Design review of a minibinder against a Bacteroidota protein-disulfide isomerase

The target is a protein-disulfide isomerase from Bacteroidota, or possibly one domain of it.

Target sequence: MRKTILIFSVLLIGLYSCNYKEKKAEREAKEDVIKSTLIKVRQEVPEFTFITLSNDTVNINALKGKIVFMNFFATSCPICIKELPFIESDIWAKHKDNKNFELIVFGREHNADEMISFKEKTGYTFNIVPDPGRKIYSLFAERYIPRNIVLDREGRIIYQATGFDDKEFAKLKETIEKELSKQ

Starting binder sequence: DLVQEKDEDEIPALLEGFTILKEWKVPAPRGETRWILMRSKASGRRYILFVYKDDDGETKALLIRLSASQ

All structures and binding effects described here are computed, and none has been measured.

Round 1 makes I48F/F50Y on the binder's fourth strand, where I48 rests against target T122 and F50 against target P78 and I81. Predicted affinity is far lower, and the starting design remains the incumbent. The variant cannot be placed reliably on the target. Added bulk may crowd this strand, but the effects of the two mutations cannot be separated.

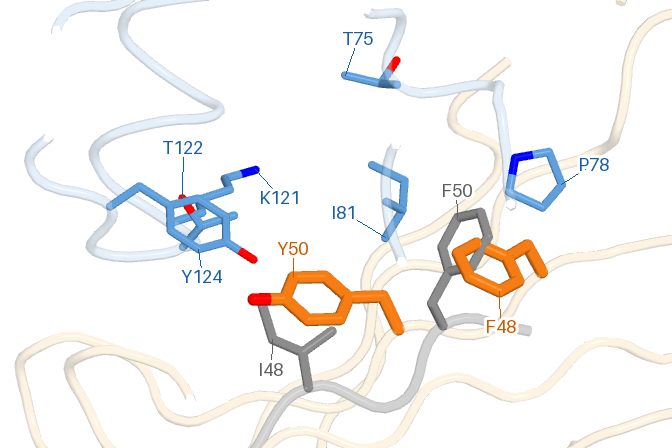
Binder I48F/F50Y, with old side chains in gray, new ones in orange, and target T75, P78, I81, K121, T122 and Y124 in blue. These views use one predicted model apiece and draw its polar contacts as dashes; a bond that most other predictions lack is treated as absent in the text.

Round 2 tries L2Y, at a binder loop residue lying against target P85 and F86. The mutation is expected to hurt greatly and is dropped. No dependable bound arrangement emerges, perhaps because a rigid ring fits this patch less readily than leucine.

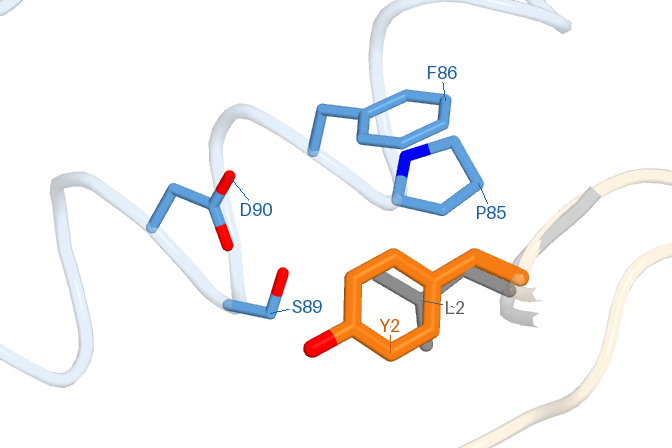
Binder L2Y beside target P85, F86, S89 and D90.

Round 3 introduces E5R on the first strand, where binder E5 forms a salt bridge with target K82. The variant is far inferior by the score. Its placement is uncertain, but a likely cause is that an attractive charge pair gives way to two positive charges.

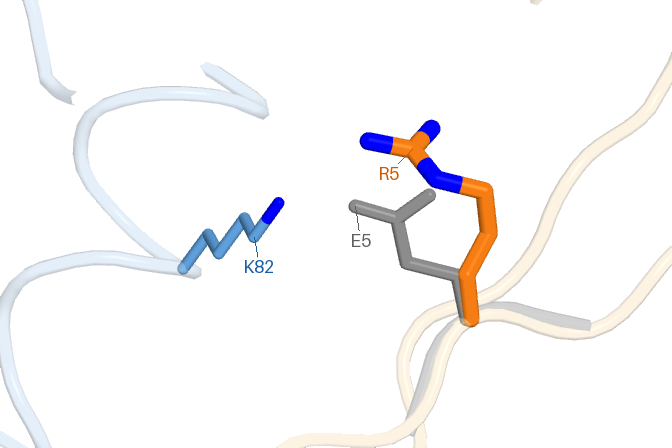
Binder E5R near target K82, with the variant laid onto the earlier design's pose.

Round 4 combines L2F/E5Q, changing the leucine on target P85 and F86 and the glutamate paired with target K82. The pair is predicted to be strongly deleterious, and again there is no trustworthy complex to inspect. The ring at position 2, the missing charge at position 5, or both could be responsible.

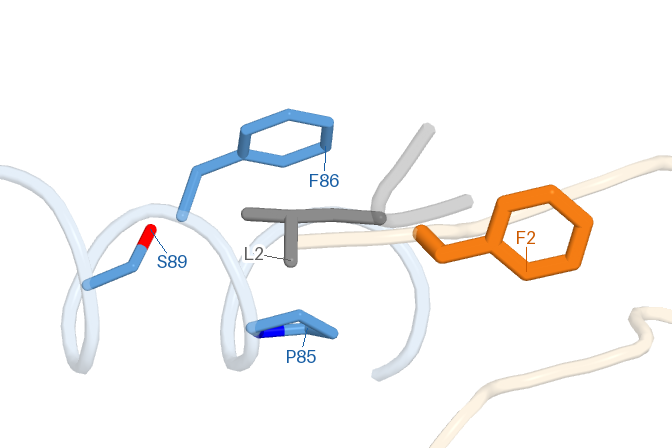
Binder L2F with target P85, F86 and S89.

Round 5 tests W24E/Y52K. Binder W24, on the second strand, leans on target K121, while Y52, on the fourth, covers target P78. Predicted affinity is much lower, so the starting design stays. The binding mode is unresolved, though trading two aromatic faces for charged groups plausibly removes useful nonpolar packing.

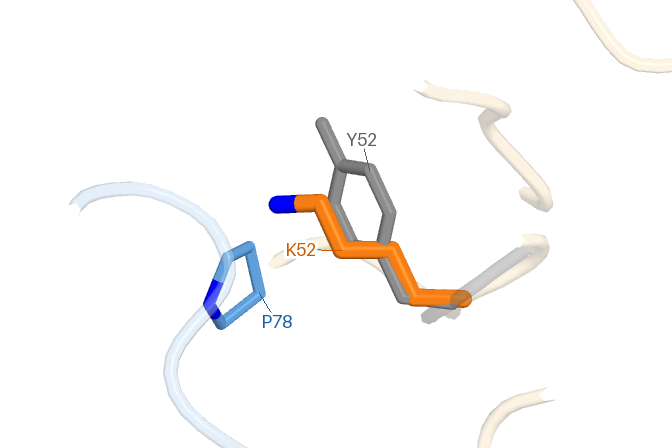
Binder Y52K near target P78, with the variant superimposed on the earlier design's pose.

Round 6 makes I48L/S67P. Binder I48 contacts target T122, and S67, in a loop near the C terminus, has no consistent partner. The variant is far superior by the score and becomes the incumbent. P67 now sits against target G123 and Y124, while L48 only grazes target I81. Binder R46 gains hydrogen bonds to the backbone of target K121 and T122, binder F50 reaches target S76, and binder L62 loses target I81. Proline may stiffen the loop while supplying a packing surface, but neither mutation is tested alone.

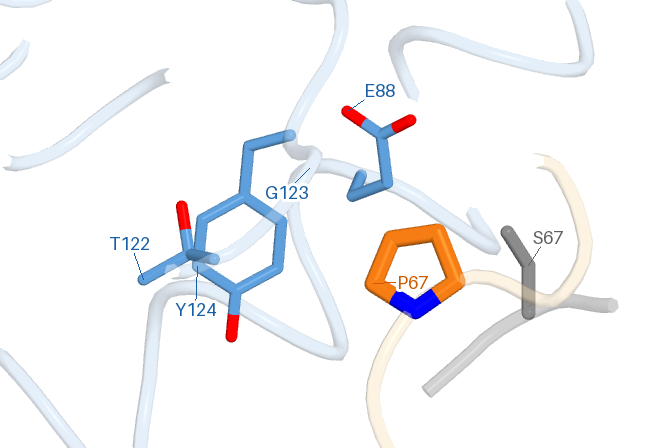
Binder S67P with target E88, T122, G123 and Y124.

Round 7 applies V3W/W24D to the new incumbent, in which first-strand V3 meets target P85 and F86, and W24 meets target K121. The change is expected to hurt substantially and is discarded. D24 makes a salt bridge with K121, but W3 contacts target K82 and F86 without P85, and binder I64 also loses P85. The new charge pair apparently cannot make up for the disturbed packing.

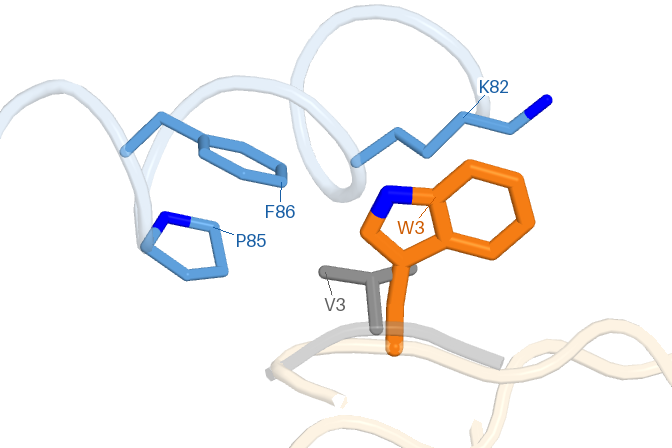
Binder V3W among target K82, P85 and F86.

Round 8 tries V3I/L48M, at the valine on target P85 and F86 and the leucine that skims target I81. Predicted affinity is lower, and the incumbent stands. I3 adds target K82, and M48 lightly brushes target K121 and T122, but binder I64 comes away from target I81 and P85. Even conservative substitutions may shift how the sheet sits.

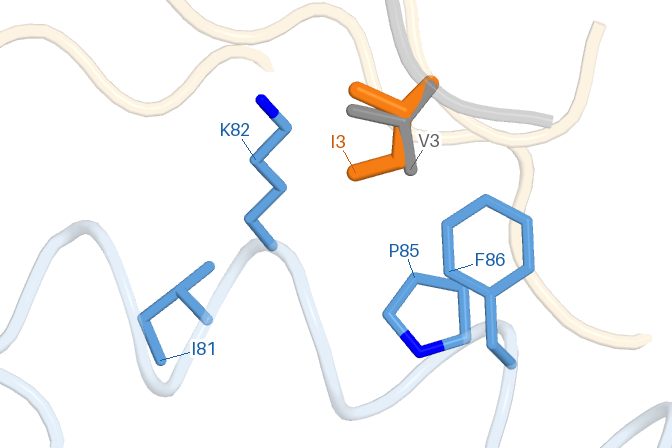
Binder V3I with target I81, K82, P85 and F86.

Round 9 pairs L2M/L37I. Binder L2 lies on target P85 and F86, and third-strand L37 scarcely reaches target K121. The pair is predicted to be neutral and is not kept. M2 preserves the leucine's contacts and adds target S89, while I37 stays marginal, suggesting that position 2 tolerates a flexible nonpolar chain.

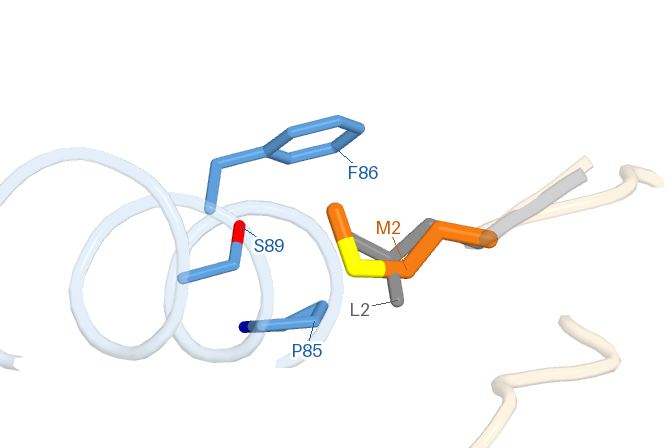
Binder L2M beside target P85, F86 and S89.

Round 10 makes W35Y on the third strand, where the tryptophan contacts target T75, I81 and F118. The mutation is predicted to be beneficial and joins the incumbent. Y35 gives up I81, keeps the other packing, and forms a hydrogen bond to the backbone of T75. The gain belongs to this mutation alone, probably because tyrosine retains an aromatic face while placing a hydroxyl within reach of the target's main chain.

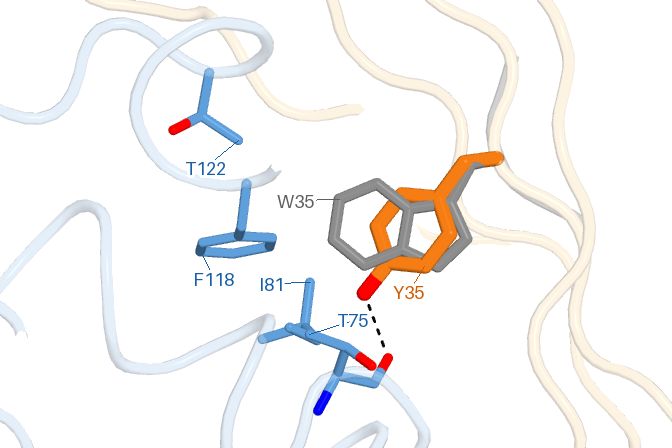
Binder W35Y with target T75, I81, F118 and T122.

Round 11 tests L2Y/Q70H, replacing the leucine on target P85 and F86 and a terminal glutamine that just brushes target T125. The variant is inferior by the score and is set aside. Y2 keeps the leucine's partners and adds target S89, binder V3 picks up target K82, and H70 has no stable contact. These contacts do not explain the loss, although round 2 casts suspicion on the tyrosine.

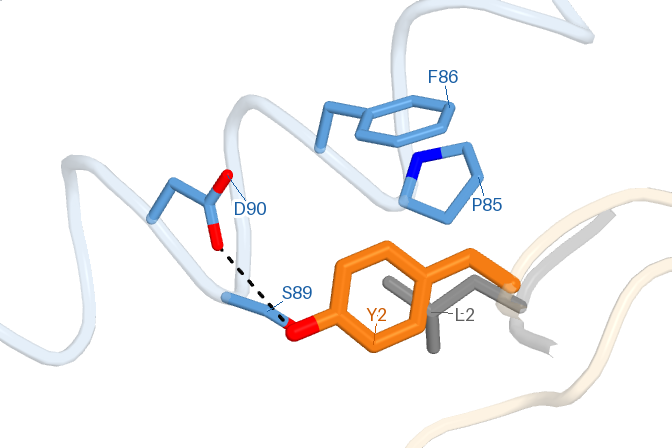
Binder L2Y near target P85, F86, S89 and D90.

Round 12 introduces V3T/W24M, at the valine against target P85 and F86 and the tryptophan against target K121. Predicted affinity is far lower than the incumbent's. Both new residues keep those partners, and T3 adds target K82. Elsewhere, binder L62 gains target P78 and binder V26 loses target S76. A hydroxyl on a nonpolar patch, or the loss of a broad ring along the lysine, could make these contacts less favorable.

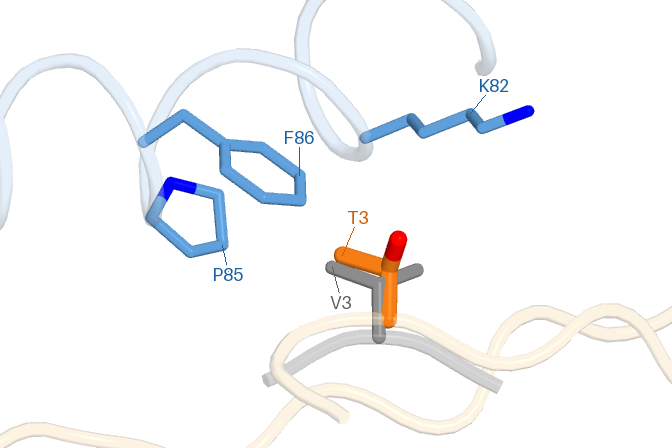
Binder V3T with target K82, P85 and F86.

Round 13 makes L2E/R46K. Binder L2 touches target P85 and F86, and fourth-strand R46 donates a hydrogen bond to the backbone of target K121. The combination is expected to hurt and is not adopted. E2 keeps F86 and hydrogen-bonds to target S89, but loses P85 and approaches the negative charge of target D90. K46 finds no lasting partner. Charge repulsion and the lost backbone bond are both plausible costs.

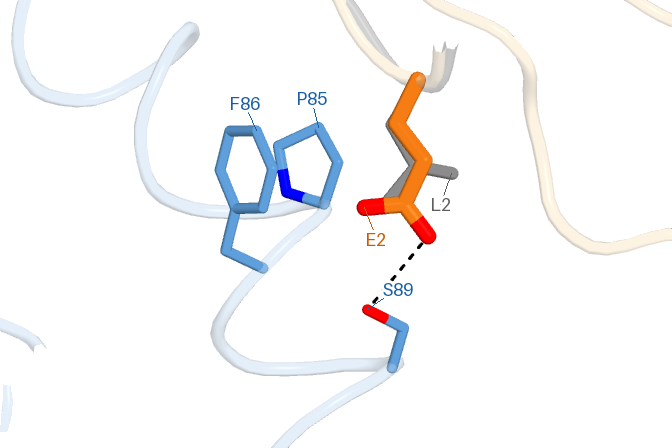
Binder L2E beside target P85, F86 and S89.

Round 14 tries A28L/R46F, changing a loop alanine at the edge of target S76 and the arginine bonded to the backbone of target K121. The pair is predicted to be deleterious, leaving the incumbent in place. L28 settles against S76 as binder V26 loses it, and F46 makes no persistent contact. Binder K22 is no longer close to the like charge of K121, but that relief seems insufficient. As in round 13, losing the arginine's hydrogen bond may matter.

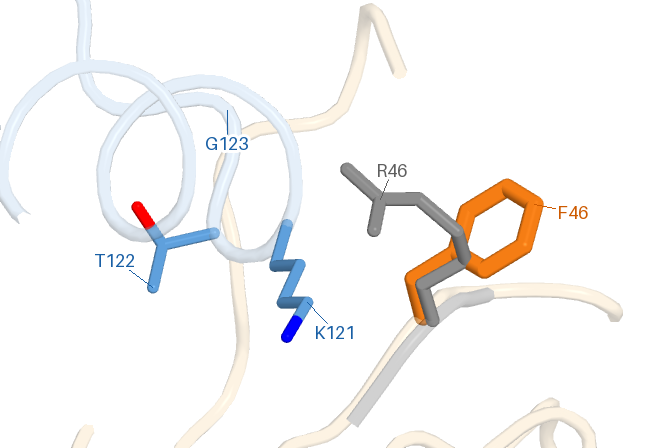
Binder R46F with target K121, T122 and G123.

Round 15 tests L48E, at a fourth-strand leucine that now only grazes target T122. The variant is far inferior by the score and has no reliable docked position. So light a contact does not account for the drop, but a carboxylate may be costly to bury between the sheet and the target.

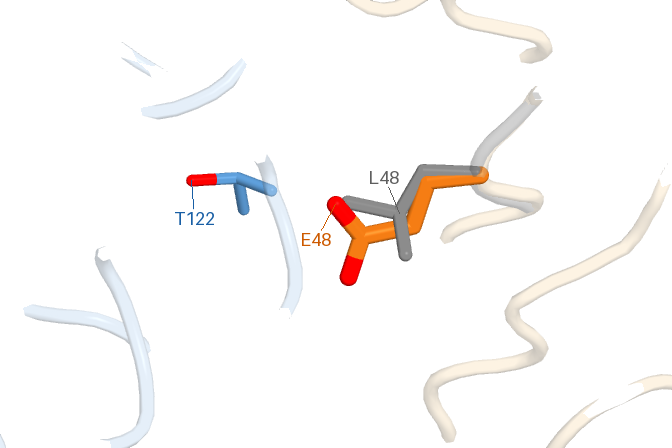
Binder L48E near target T122, with the variant overlaid on the earlier design's pose.

Round 16 combines K22D/T33V. Second-strand K22 lies against target K121, bringing like charges together, and third-strand T33 lightly touches target T75 and S76. Predicted affinity is higher, and both mutations are kept. D22 forms a salt bridge with K121, and V33 packs against S76. Turning repulsion into attraction is a likely contributor, though the valine may share the credit.

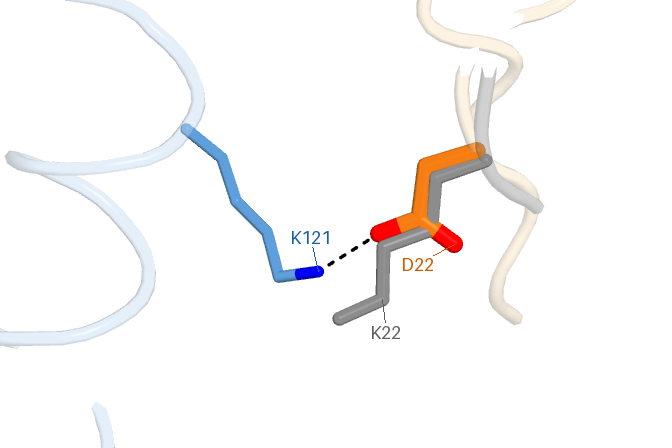
Binder K22D with target K121.

The best design overall carries K22D/T33V/W35Y/I48L/S67P. It is far superior to the start by the score, and its interface is modelled with confidence.

Final sequence: DLVQEKDEDEIPALLEGFTILDEWKVPAPRGEVRYILMRSKASGRRYLLFVYKDDDGETKALLIRLPASQ

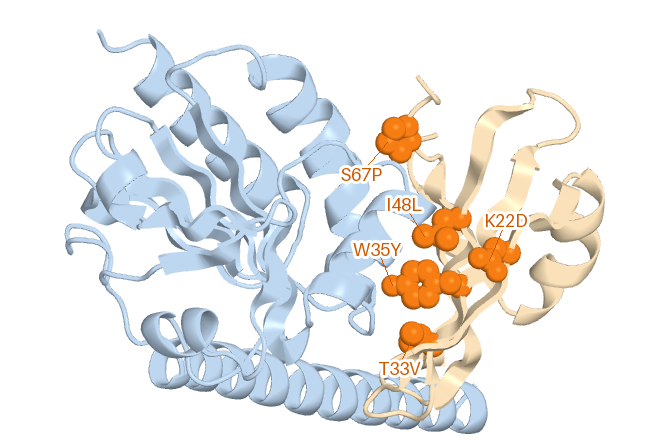
The whole final complex, with the target in pale blue, the binder in pale orange, and side chains that differ from the start as orange spheres.

The predictions favor a binder that lays a largely nonpolar sheet across target P78, I81, P85 and F86. Binder F50 and Y52 supply aromatic packing at P78, I64 spans I81 and P85, and L2 and V3 cover P85 and F86. Position 2 suits leucine or methionine, and position 3 does best as valine, although its replacements are all tested alongside other mutations. Tyrosine is preferred to tryptophan at binder position 35, where it meets target T75 and F118, and binder V26 and V33 cover target S76.

Around that surface, the predictions favor acidic residues facing the target's lysines, with binder E5 at K82 and D22 at K121. The best design also keeps the ring of W24 along K121, uses R46 to bond to the backbone of target K121 and T122, and combines L48 with a P67 that lies against target E88, G123 and Y124. The clearest things to avoid in the binder are tyrosine at position 2, a positive charge at 5 and a negative charge at 48. Paired mutations also argue, less directly, against replacing W24 or R46, enlarging positions 48 and 50 together, or putting a charge at 2 or 52.